# Reading a nanobody's interface with a DUF1573 protein

The surface this nanobody covers is a patch of β-strands and neighbouring loops on a DUF1573 domain-containing protein from an uncultured Alistipes sp. It mixes hydrophobic side chains with polar and charged ones. All structures and binding effects described here come from model predictions, not from experiments.

Target sequence, possibly one domain of the protein: MKILPIVLLAVLTACGSRTEKAGVPEEAAAGGRIVAMSDSVRSDTVDLGTIRPGEIIRRDLRLHNGYGVPMVILSVTTSCGCTSVEFDRKPIPAGEDAAFSFRFDSRGFTGYQLKKITLKTSASAEPYALMVTGEIVE

Starting nanobody (VHH): QVQLQESGGGLVQPGGSLRLSCAASGSTYSIYLMGWYRQAPGKQRELVAAIDIDGGTYYADSVKGRFTISRDNAKNTVYLQMNSLKPEDTAVYYCTAVDLERKKMYWGQGTQVTVSS

Folding the sequences together gives this model.
């Protein structure tokens, strides 16, 4: 004689996020600025504004593929080791965005700052230049 | 130490041209980027153009097609050819050089460019 078990499945499908995630602005959560890339748009500038000495500044960007073909980021070169980058190595479909982040380590620097991030892509023989500017104020 | 010496500023009529020069001297071995900033009265200093050691260039949108930056690496000299000048190009133009090993930017004293009839 088999005893039939009572299957009480709690509907816990809403066991999700805490309320602390509510209210995050979309532009802040998306990492902010779109950087357009195409044969006609070969550069952009990111202004870090005022930087406190020794601060490590992170910026999260979205690279927009405006080349009309799939884009692979082949290499990224920075003008100094004070700047590091994170990017996706997968192809970026035409018309789509990809995450790109950089960090600037301000330790040992003073005053106005100008850095260059160079992206070489599969979509153009011409590199793309992202200029990073800011001012370290003591 | 690096010293920057600008030249070539002045007064021109709208539509005119000027060529700025900036010679870098001193211990320049770690300079990897040179460029031009400008500052109009009551405005913040803005990047106008930059050139790296490999000849890669950048231009602000407001000057694209009118200004050309070039570099003579043998002379450690940067040039800014400014064509089709407008009254809104009136500013003090500062040459700058970015030093990797010293972790700072050097500035010239500035040269005045005035576009006025």
């Amino acid at each position: 004689m088999k005893i039939l078990p009572i299957v009480l499945l709690a509907v816990l499908t809403a066991c999700g996020s805490r309320t602390e995630k509510a209210g995050v602005p979309e532009e802040a959560a998306a990492g902010g600025r779109i950087v357009a890339m195409s044969d006609s748009v070969r550069s952009d500038t990111v202004d870090l504004g005022t930087i406190r000495p020794g601060e490590i500044i992170r910026r999260d960007l979205r690279l927009h593929n405006g080349y009309g073909v799939p884009m692979v980021i082949l290499s990224v070169t920075t003008s100094c080791g004070c700047t590091s980058v994170e990017f996706d190595r997968k192809p970026i479909p035409a018309g789509e965005d990809a995450a790109f982040s950089f960090r600037f380590d301000s330790r040992g620097f003073t005053g106005y700052q100008l850095k260059k991030i160079t992206l070489k892509t599969s979509a153009s023989a011409e590199p793309y230049a992202l200029m990073v500017t800011g001012e370290i104020v003591e | 130490q690096v010293q920057l010496q600008e030249s070539g500023g002045g007064l021109v009529q709208p539509g005119g041209s000027l060529r700025l020069s900036c010679a870098a001297s001193g211990s320049t071995y770690s300079i990897y980027l040179m460029g031009w900033y400008r500052q109009a009265p009551g405005k913040q200093r803005e990047l106008v153009a930059a050139i790296d050691i490999d000849g890669g260039t950048y231009y602000a949108d407001s000057v694209k097609g009118r200004f050309t930056i070039s570099r003579d690496n043998a002379k450690n000299t940067v040039y800014l050819q400014m064509n089709s000048l407008k009254p809104e190009d009136t500013a003090v133009y500062y040459c700058t050089a970015v030093d990797l090993e010293r972790k700072k930017m050097y500035w010239g004293q500035g040269t005045q460019v005035t576009v006025s009839s």

Residues are numbered sequentially along each chain, without an antibody numbering scheme. At the start, the binder's L33, L47, V98 and M105 gather around target L114, while binder D52 pairs with target K116 and binder Y58 lies against target S43 and M131. Each trial makes a replacement in the working design, the best one so far, and is judged against it.

## Trial 1: K103T

What does K103T, in CDR3, do to predicted affinity for the target?

Result: It raises it, and T103 enters the working design. The lysine rests against target G108 and F109, whereas the shorter, uncharged threonine has no lasting contact. The binder also shifts. Its Y32 moves from target S79 to K116, its L33 reaches M131, and its Y37 meets Y112. Binder Y58 loses its hydrogen bond to target T45, and binder L100 leaves target C80. The benefit may come from this new seating.

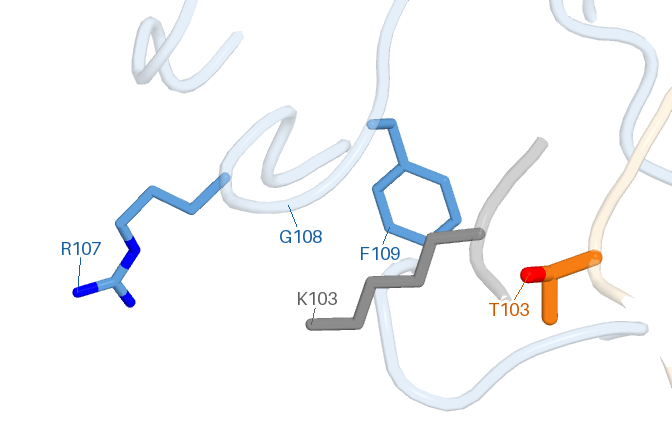
K103T, with the old side chain in gray, the new one in orange, and target R107, G108 and F109 in blue. Throughout, dashed lines are the polar contacts of just the one model drawn; the text counts only contacts that most of the models share.

## Trial 2: T57Y

True or false: T57Y, in CDR2, is predicted to cost the binder some of its binding.

Result: True, so T57 stays. Threonine and tyrosine both only graze target S43, so the large ring adds no useful packing. Binder D61 is no longer close to the like charge of target D44, which ought to help. The contacts leave this loss unexplained.

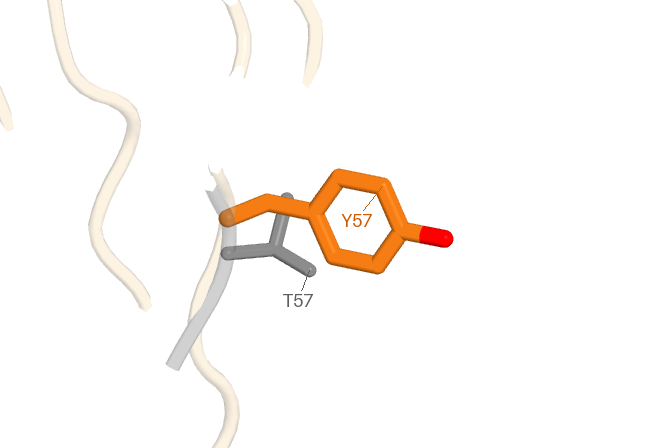
T57Y, with no target residue near enough to draw.

## Trial 3: L33V

Gain, loss or no change in predicted binding from L33V, in CDR1?

Result: A large loss, and L33 is kept. The leucine sits against target L114 and M131, while the valine variant cannot be placed reliably on the target. Valine is also hydrophobic, but it is shorter and branches next to the backbone, so it may fail to fill the space between these residues.

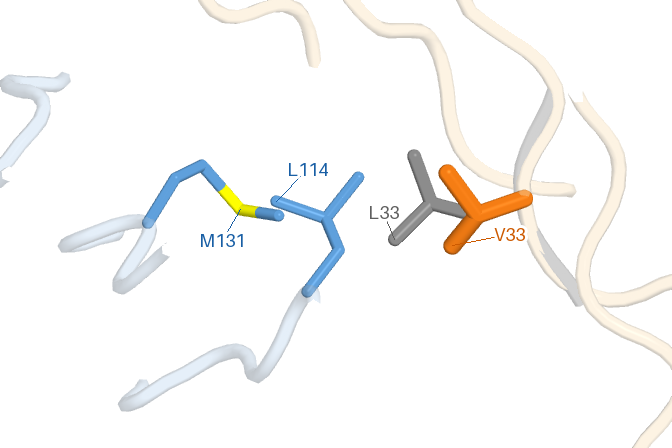
L33V laid onto the earlier design's pose, with target L114 and M131.

## Trial 4: M105L

How does the computed affinity respond to M105L, in CDR3?

Result: It falls sharply, so M105 remains. Methionine lies along target Y112, Q113 and L114. With leucine, no dependable binding arrangement emerges. The two are similar in size and both nonpolar, which suggests that the fit relies on methionine's flexible, unbranched shape.

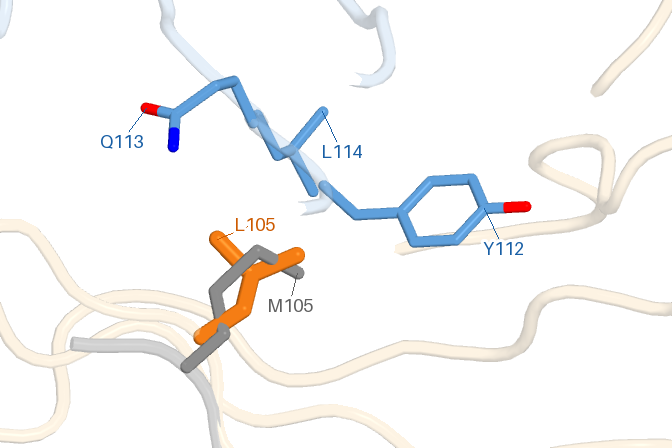
M105L beside target Y112, Q113 and L114.

## Trial 5: Y58F

True or false: the model expects Y58F, in CDR2, to weaken binding.

Result: False; predicted binding is about the same, and the working design keeps Y58. Both rings contact target S43, A129 and M131. Phenylalanine lacks the hydroxyl and gives up tyrosine's hydrogen bond to target K116. That bond appears dispensable, perhaps because water can satisfy the lysine instead.

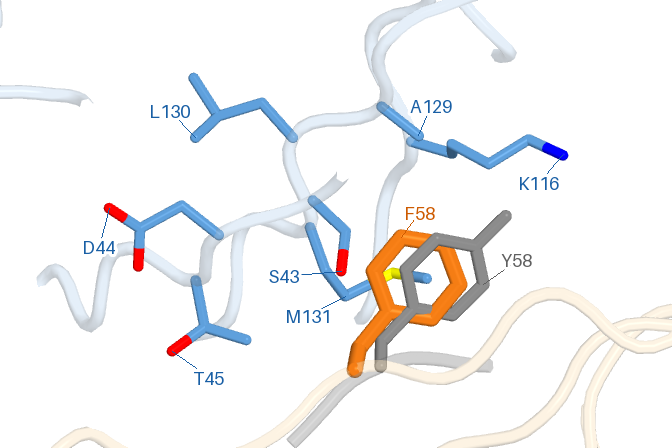
Y58F among target residues including S43, K116, A129 and M131.

## Trial 6: Y59F

Does Y59F, in CDR2, bring a predicted gain, a loss or no change?

Result: Essentially no change, so Y59 stays. The tyrosine only brushes target T45, and the phenylalanine variant makes a backbone hydrogen bond to it. That bond brings no evident advantage, and the tyrosine hydroxyl seems to matter little here.

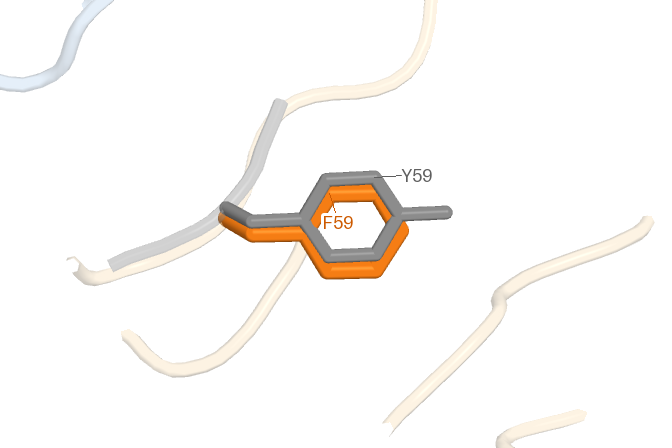
Y59F, shown without target residues because none is close enough.

## Trial 7: D52W

What does D52W, in CDR2, do to modelled affinity?

Result: It lowers it greatly, and D52 is retained. The aspartate forms a salt bridge with target K116, whereas the tryptophan variant has no trustworthy placement. The replacement removes the negative charge and adds considerable bulk. Either could be responsible, and this trial cannot separate them.

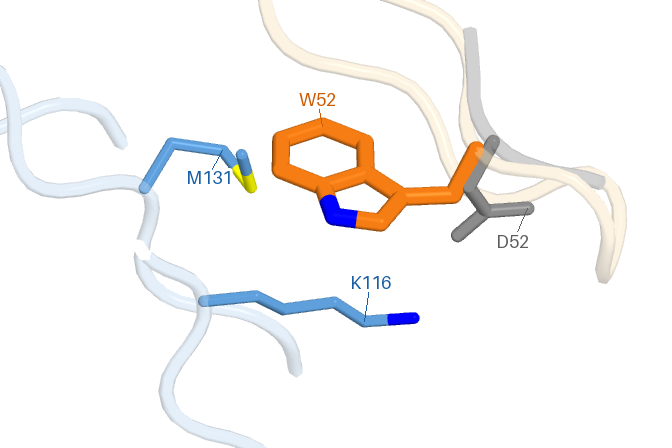
D52W superimposed on the earlier design's pose, with target K116 and M131.

## Trial 8: M105W

True or false: M105W, in CDR3, would reduce predicted binding.

Result: True, by a wide margin, so M105 stays. Methionine's fit along target Y112, Q113 and L114 gives way to a complex that cannot be predicted with confidence. As with leucine, hydrophobicity is not enough. This stretch of strand probably suits a slender chain better than a branched one or a broad, rigid ring.

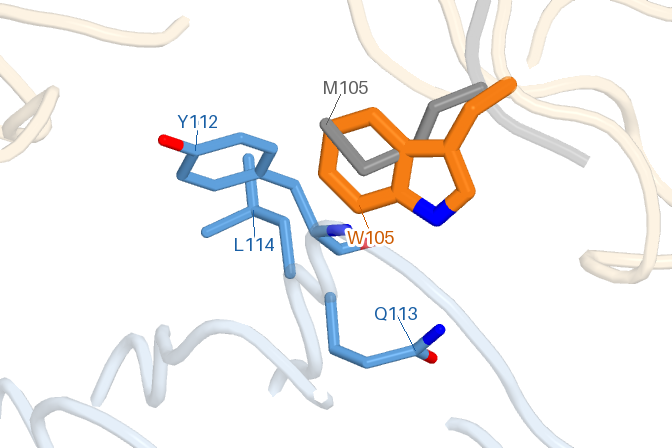
M105W laid onto the earlier design's pose, beside target Y112, Q113 and L114.

## Trial 9: Y58I

Gain, loss or no change in computed binding from Y58I, in CDR2?

Result: A heavy loss, and Y58 remains. Tyrosine covers target S43, A129 and M131 and hydrogen-bonds to K116, but the model finds no convincing position for the isoleucine variant. Since phenylalanine manages without that bond, the likelier cause is the exchange of a flat ring for a branched aliphatic chain.

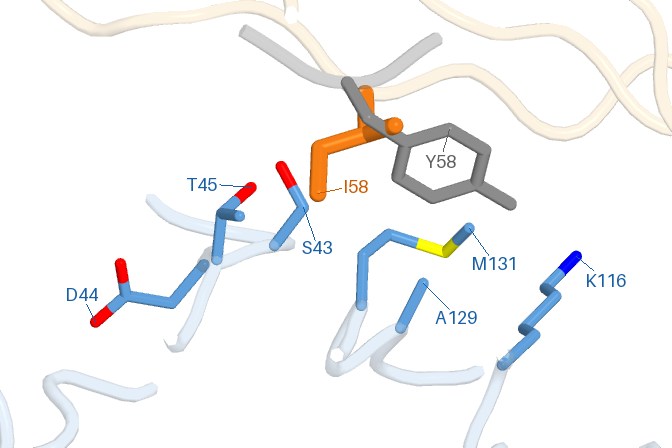
Y58I near target residues including S43, K116, A129 and M131.

## Trial 10: D52N

What happens to predicted affinity with D52N, in CDR2?

Result: It drops steeply, so D52 is kept. Asparagine is nearly the same size as aspartate but is neutral and cannot form the salt bridge with target K116. The variant's placement becomes uncertain. Read alongside D52W, this points to the negative charge as the feature this position needs.

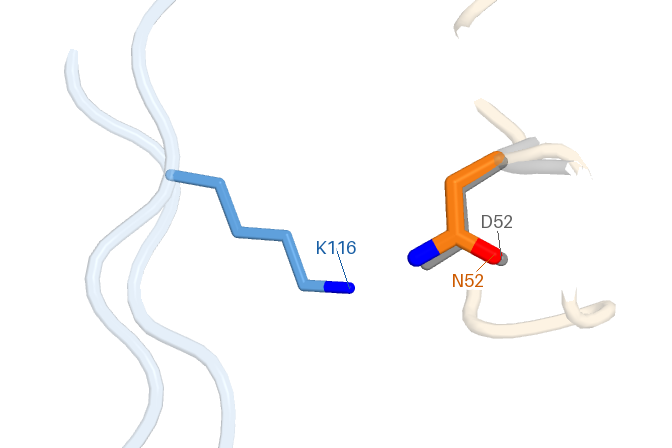
D52N placed on the earlier design's pose, with target K116.

## Trial 11: L33E

True or false: L33E, in CDR1, is expected to give up some binding.

Result: True; the predicted loss is large, and L33 stays. Leucine offers target L114 and M131 a nonpolar partner, while the glutamate variant yields no reliable complex. A carboxylate would have to shed water here without an obvious charge to pair with. The valine and glutamate results together suggest that both shape and hydrophobicity matter.

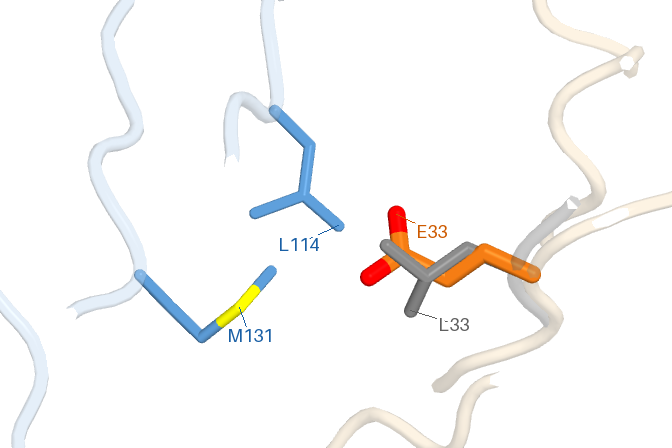
L33E overlaid on the earlier design's pose, with target L114 and M131.

## Trial 12: V98M

Is the prediction for V98M, in CDR3, a gain, a loss or no change?

Result: A loss, so V98 remains. Valine sits against target L114, but methionine only skims it despite being longer. Binder Y32 also loses contact with target K116. A compact side chain seems to fit best here, and extra length may disturb the neighbouring packing.

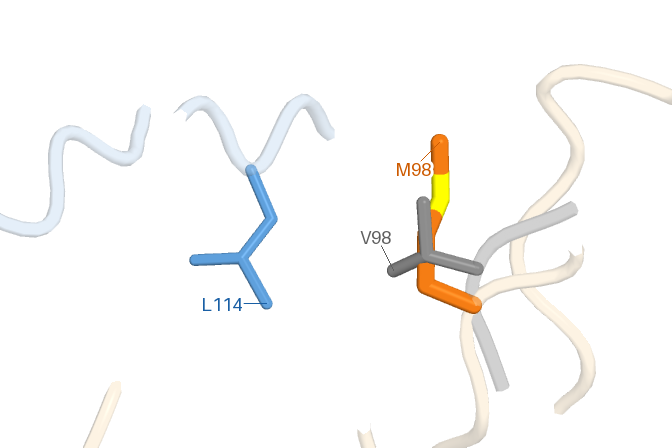
V98M next to target L114.

## Trial 13: D99S

What does D99S, in CDR3, do to the expected affinity?

Result: It raises it, and S99 joins T103 in the working design. Neither aspartate nor serine holds a steady contact with the target. However, binder T103 now rests against target S79 and K115 and hydrogen-bonds to K115. Meanwhile binder Y32 leaves target K116, and binder Y37 leaves target Y112. The effect is probably indirect, with the small, neutral serine letting CDR3 settle differently.

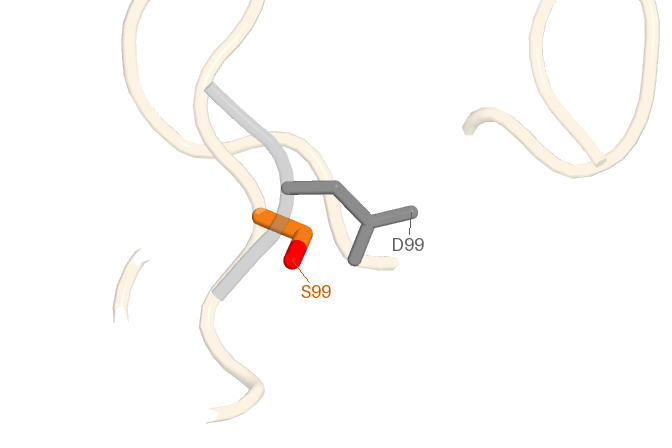
D99S, with no target residue close enough to appear.

## Trial 14: Y58W

True or false: Y58W, in CDR2, would cost the binder some modelled binding.

Result: True, and Y58 stays. Tryptophan keeps the contacts with target S43, A129 and M131 and extends its packing to T45 and K116. It also trades the hydrogen bond to K116 for one to the backbone of A129. Elsewhere, binder T103 loses touch with target S79. The larger ring may nudge the binder out of its preferred position, so broader contact need not mean a better fit.

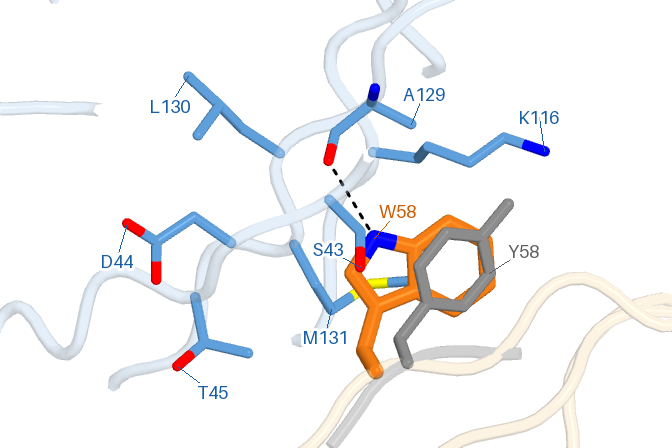
Y58W among target residues including S43, T45, K116, A129 and M131.

## Trial 15: V98H

Gain, loss or no change in predicted binding from V98H, in CDR3?

Result: A severe loss, so V98 is retained. Valine contacts target L114, while the histidine variant gives no credible bound structure. Histidine is both larger and more polar. Its poorer showing than methionine is consistent with a tight, hydrophobic space beside the target's leucine.

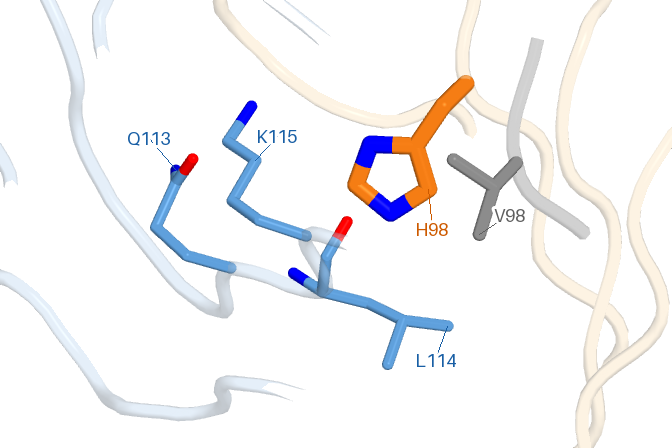
V98H beside target Q113, L114 and K115.

## Trial 16: Y58H

How does Y58H, in CDR2, affect computed affinity?

Result: It raises it, and H58 joins S99 and T103 in the working design. Histidine keeps the packing against target S43 and M131 and adds a hydrogen bond to S43, while giving up the contact with A129 and the bond to K116. Binder L47 also loses contact with target T133, and binder D61 loses a salt bridge with target R33. Given the phenylalanine, isoleucine and tryptophan results, the site appears to want a flat ring of modest size, with a polar atom facing S43 as a likely bonus.

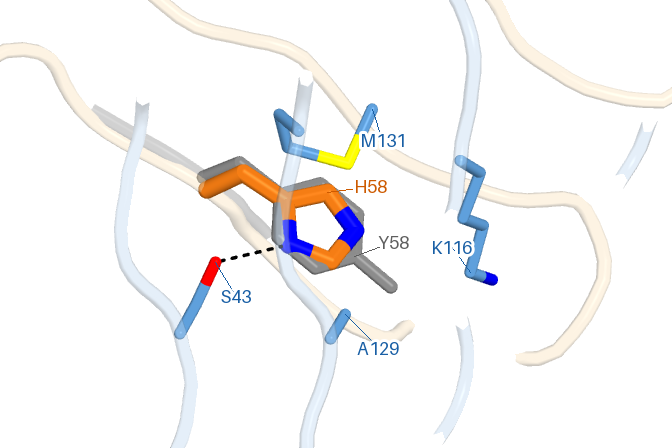
Y58H with target S43, K116, A129 and M131.

## Trial 17: I31L

True or false: I31L, in CDR1, is predicted to weaken binding.

Result: True, so I31 stays. Neither side chain touches the target consistently. Yet binder T103 loses its packing and hydrogen bond with target K115 and meets F109 instead. The altered branching in CDR1 may be passed on to CDR3, though the contacts do not show how.

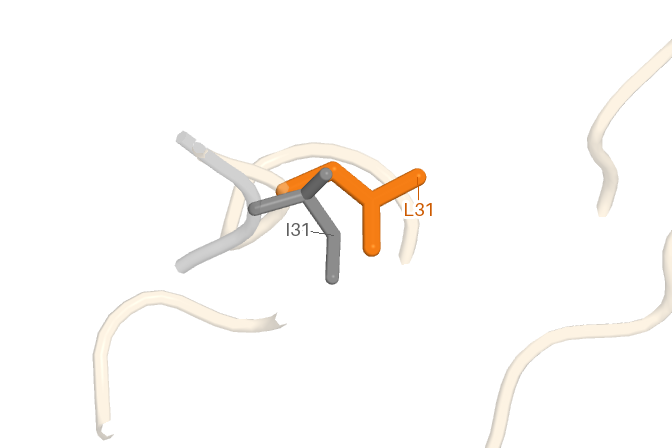
I31L, with no target residue within drawing range.

## The final design and what the target wants

The best design overall carries Y58H/D99S/K103T. Its predicted binding is far better than that of the starting nanobody, and its interface is modelled with confidence.

Final sequence: QVQLQESGGGLVQPGGSLRLSCAASGSTYSIYLMGWYRQAPGKQRELVAAIDIDGGTHYADSVKGRFTISRDNAKNTVYLQMNSLKPEDTAVYYCTAVSLERTKMYWGQGTQVTVSS

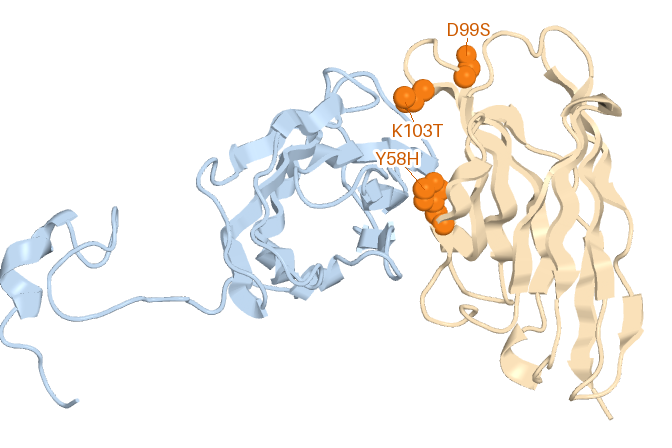
The whole final complex, with the target in pale blue, the binder in pale orange, and the side chains that differ from the start as orange spheres.

The predictions favor a closely fitted hydrophobic cluster around target L114. On the binder, that means leucine at 33, which also reaches target M131, compact valine at 98, and flexible methionine at 105, along target Y112 to L114. Beside this cluster they favor negatively charged D52 opposite target K116, and a modest aromatic ring at binder position 58. Histidine, hydrogen-bonded to target S43, does best there.

In CDR3, they favor the small, neutral S99 and T103, with T103 engaging target S79 and K115. The binder's framework completes the modelled interface: L47 meets target L114, R45 and W107 meet Y112, Y37 hydrogen-bonds to Q113 and T133, and Q44 to T50 and E135. These framework positions are not varied, so their preferences remain unknown.

The predictions argue against shortening or charging binder residue 33, enlarging 98, putting a branched or bulky side chain at 105, or neutralizing 52. They also disfavor isoleucine or tryptophan at 58. Even positions with little direct contact call for care, since tyrosine at 57 and leucine at 31 both lower predicted binding.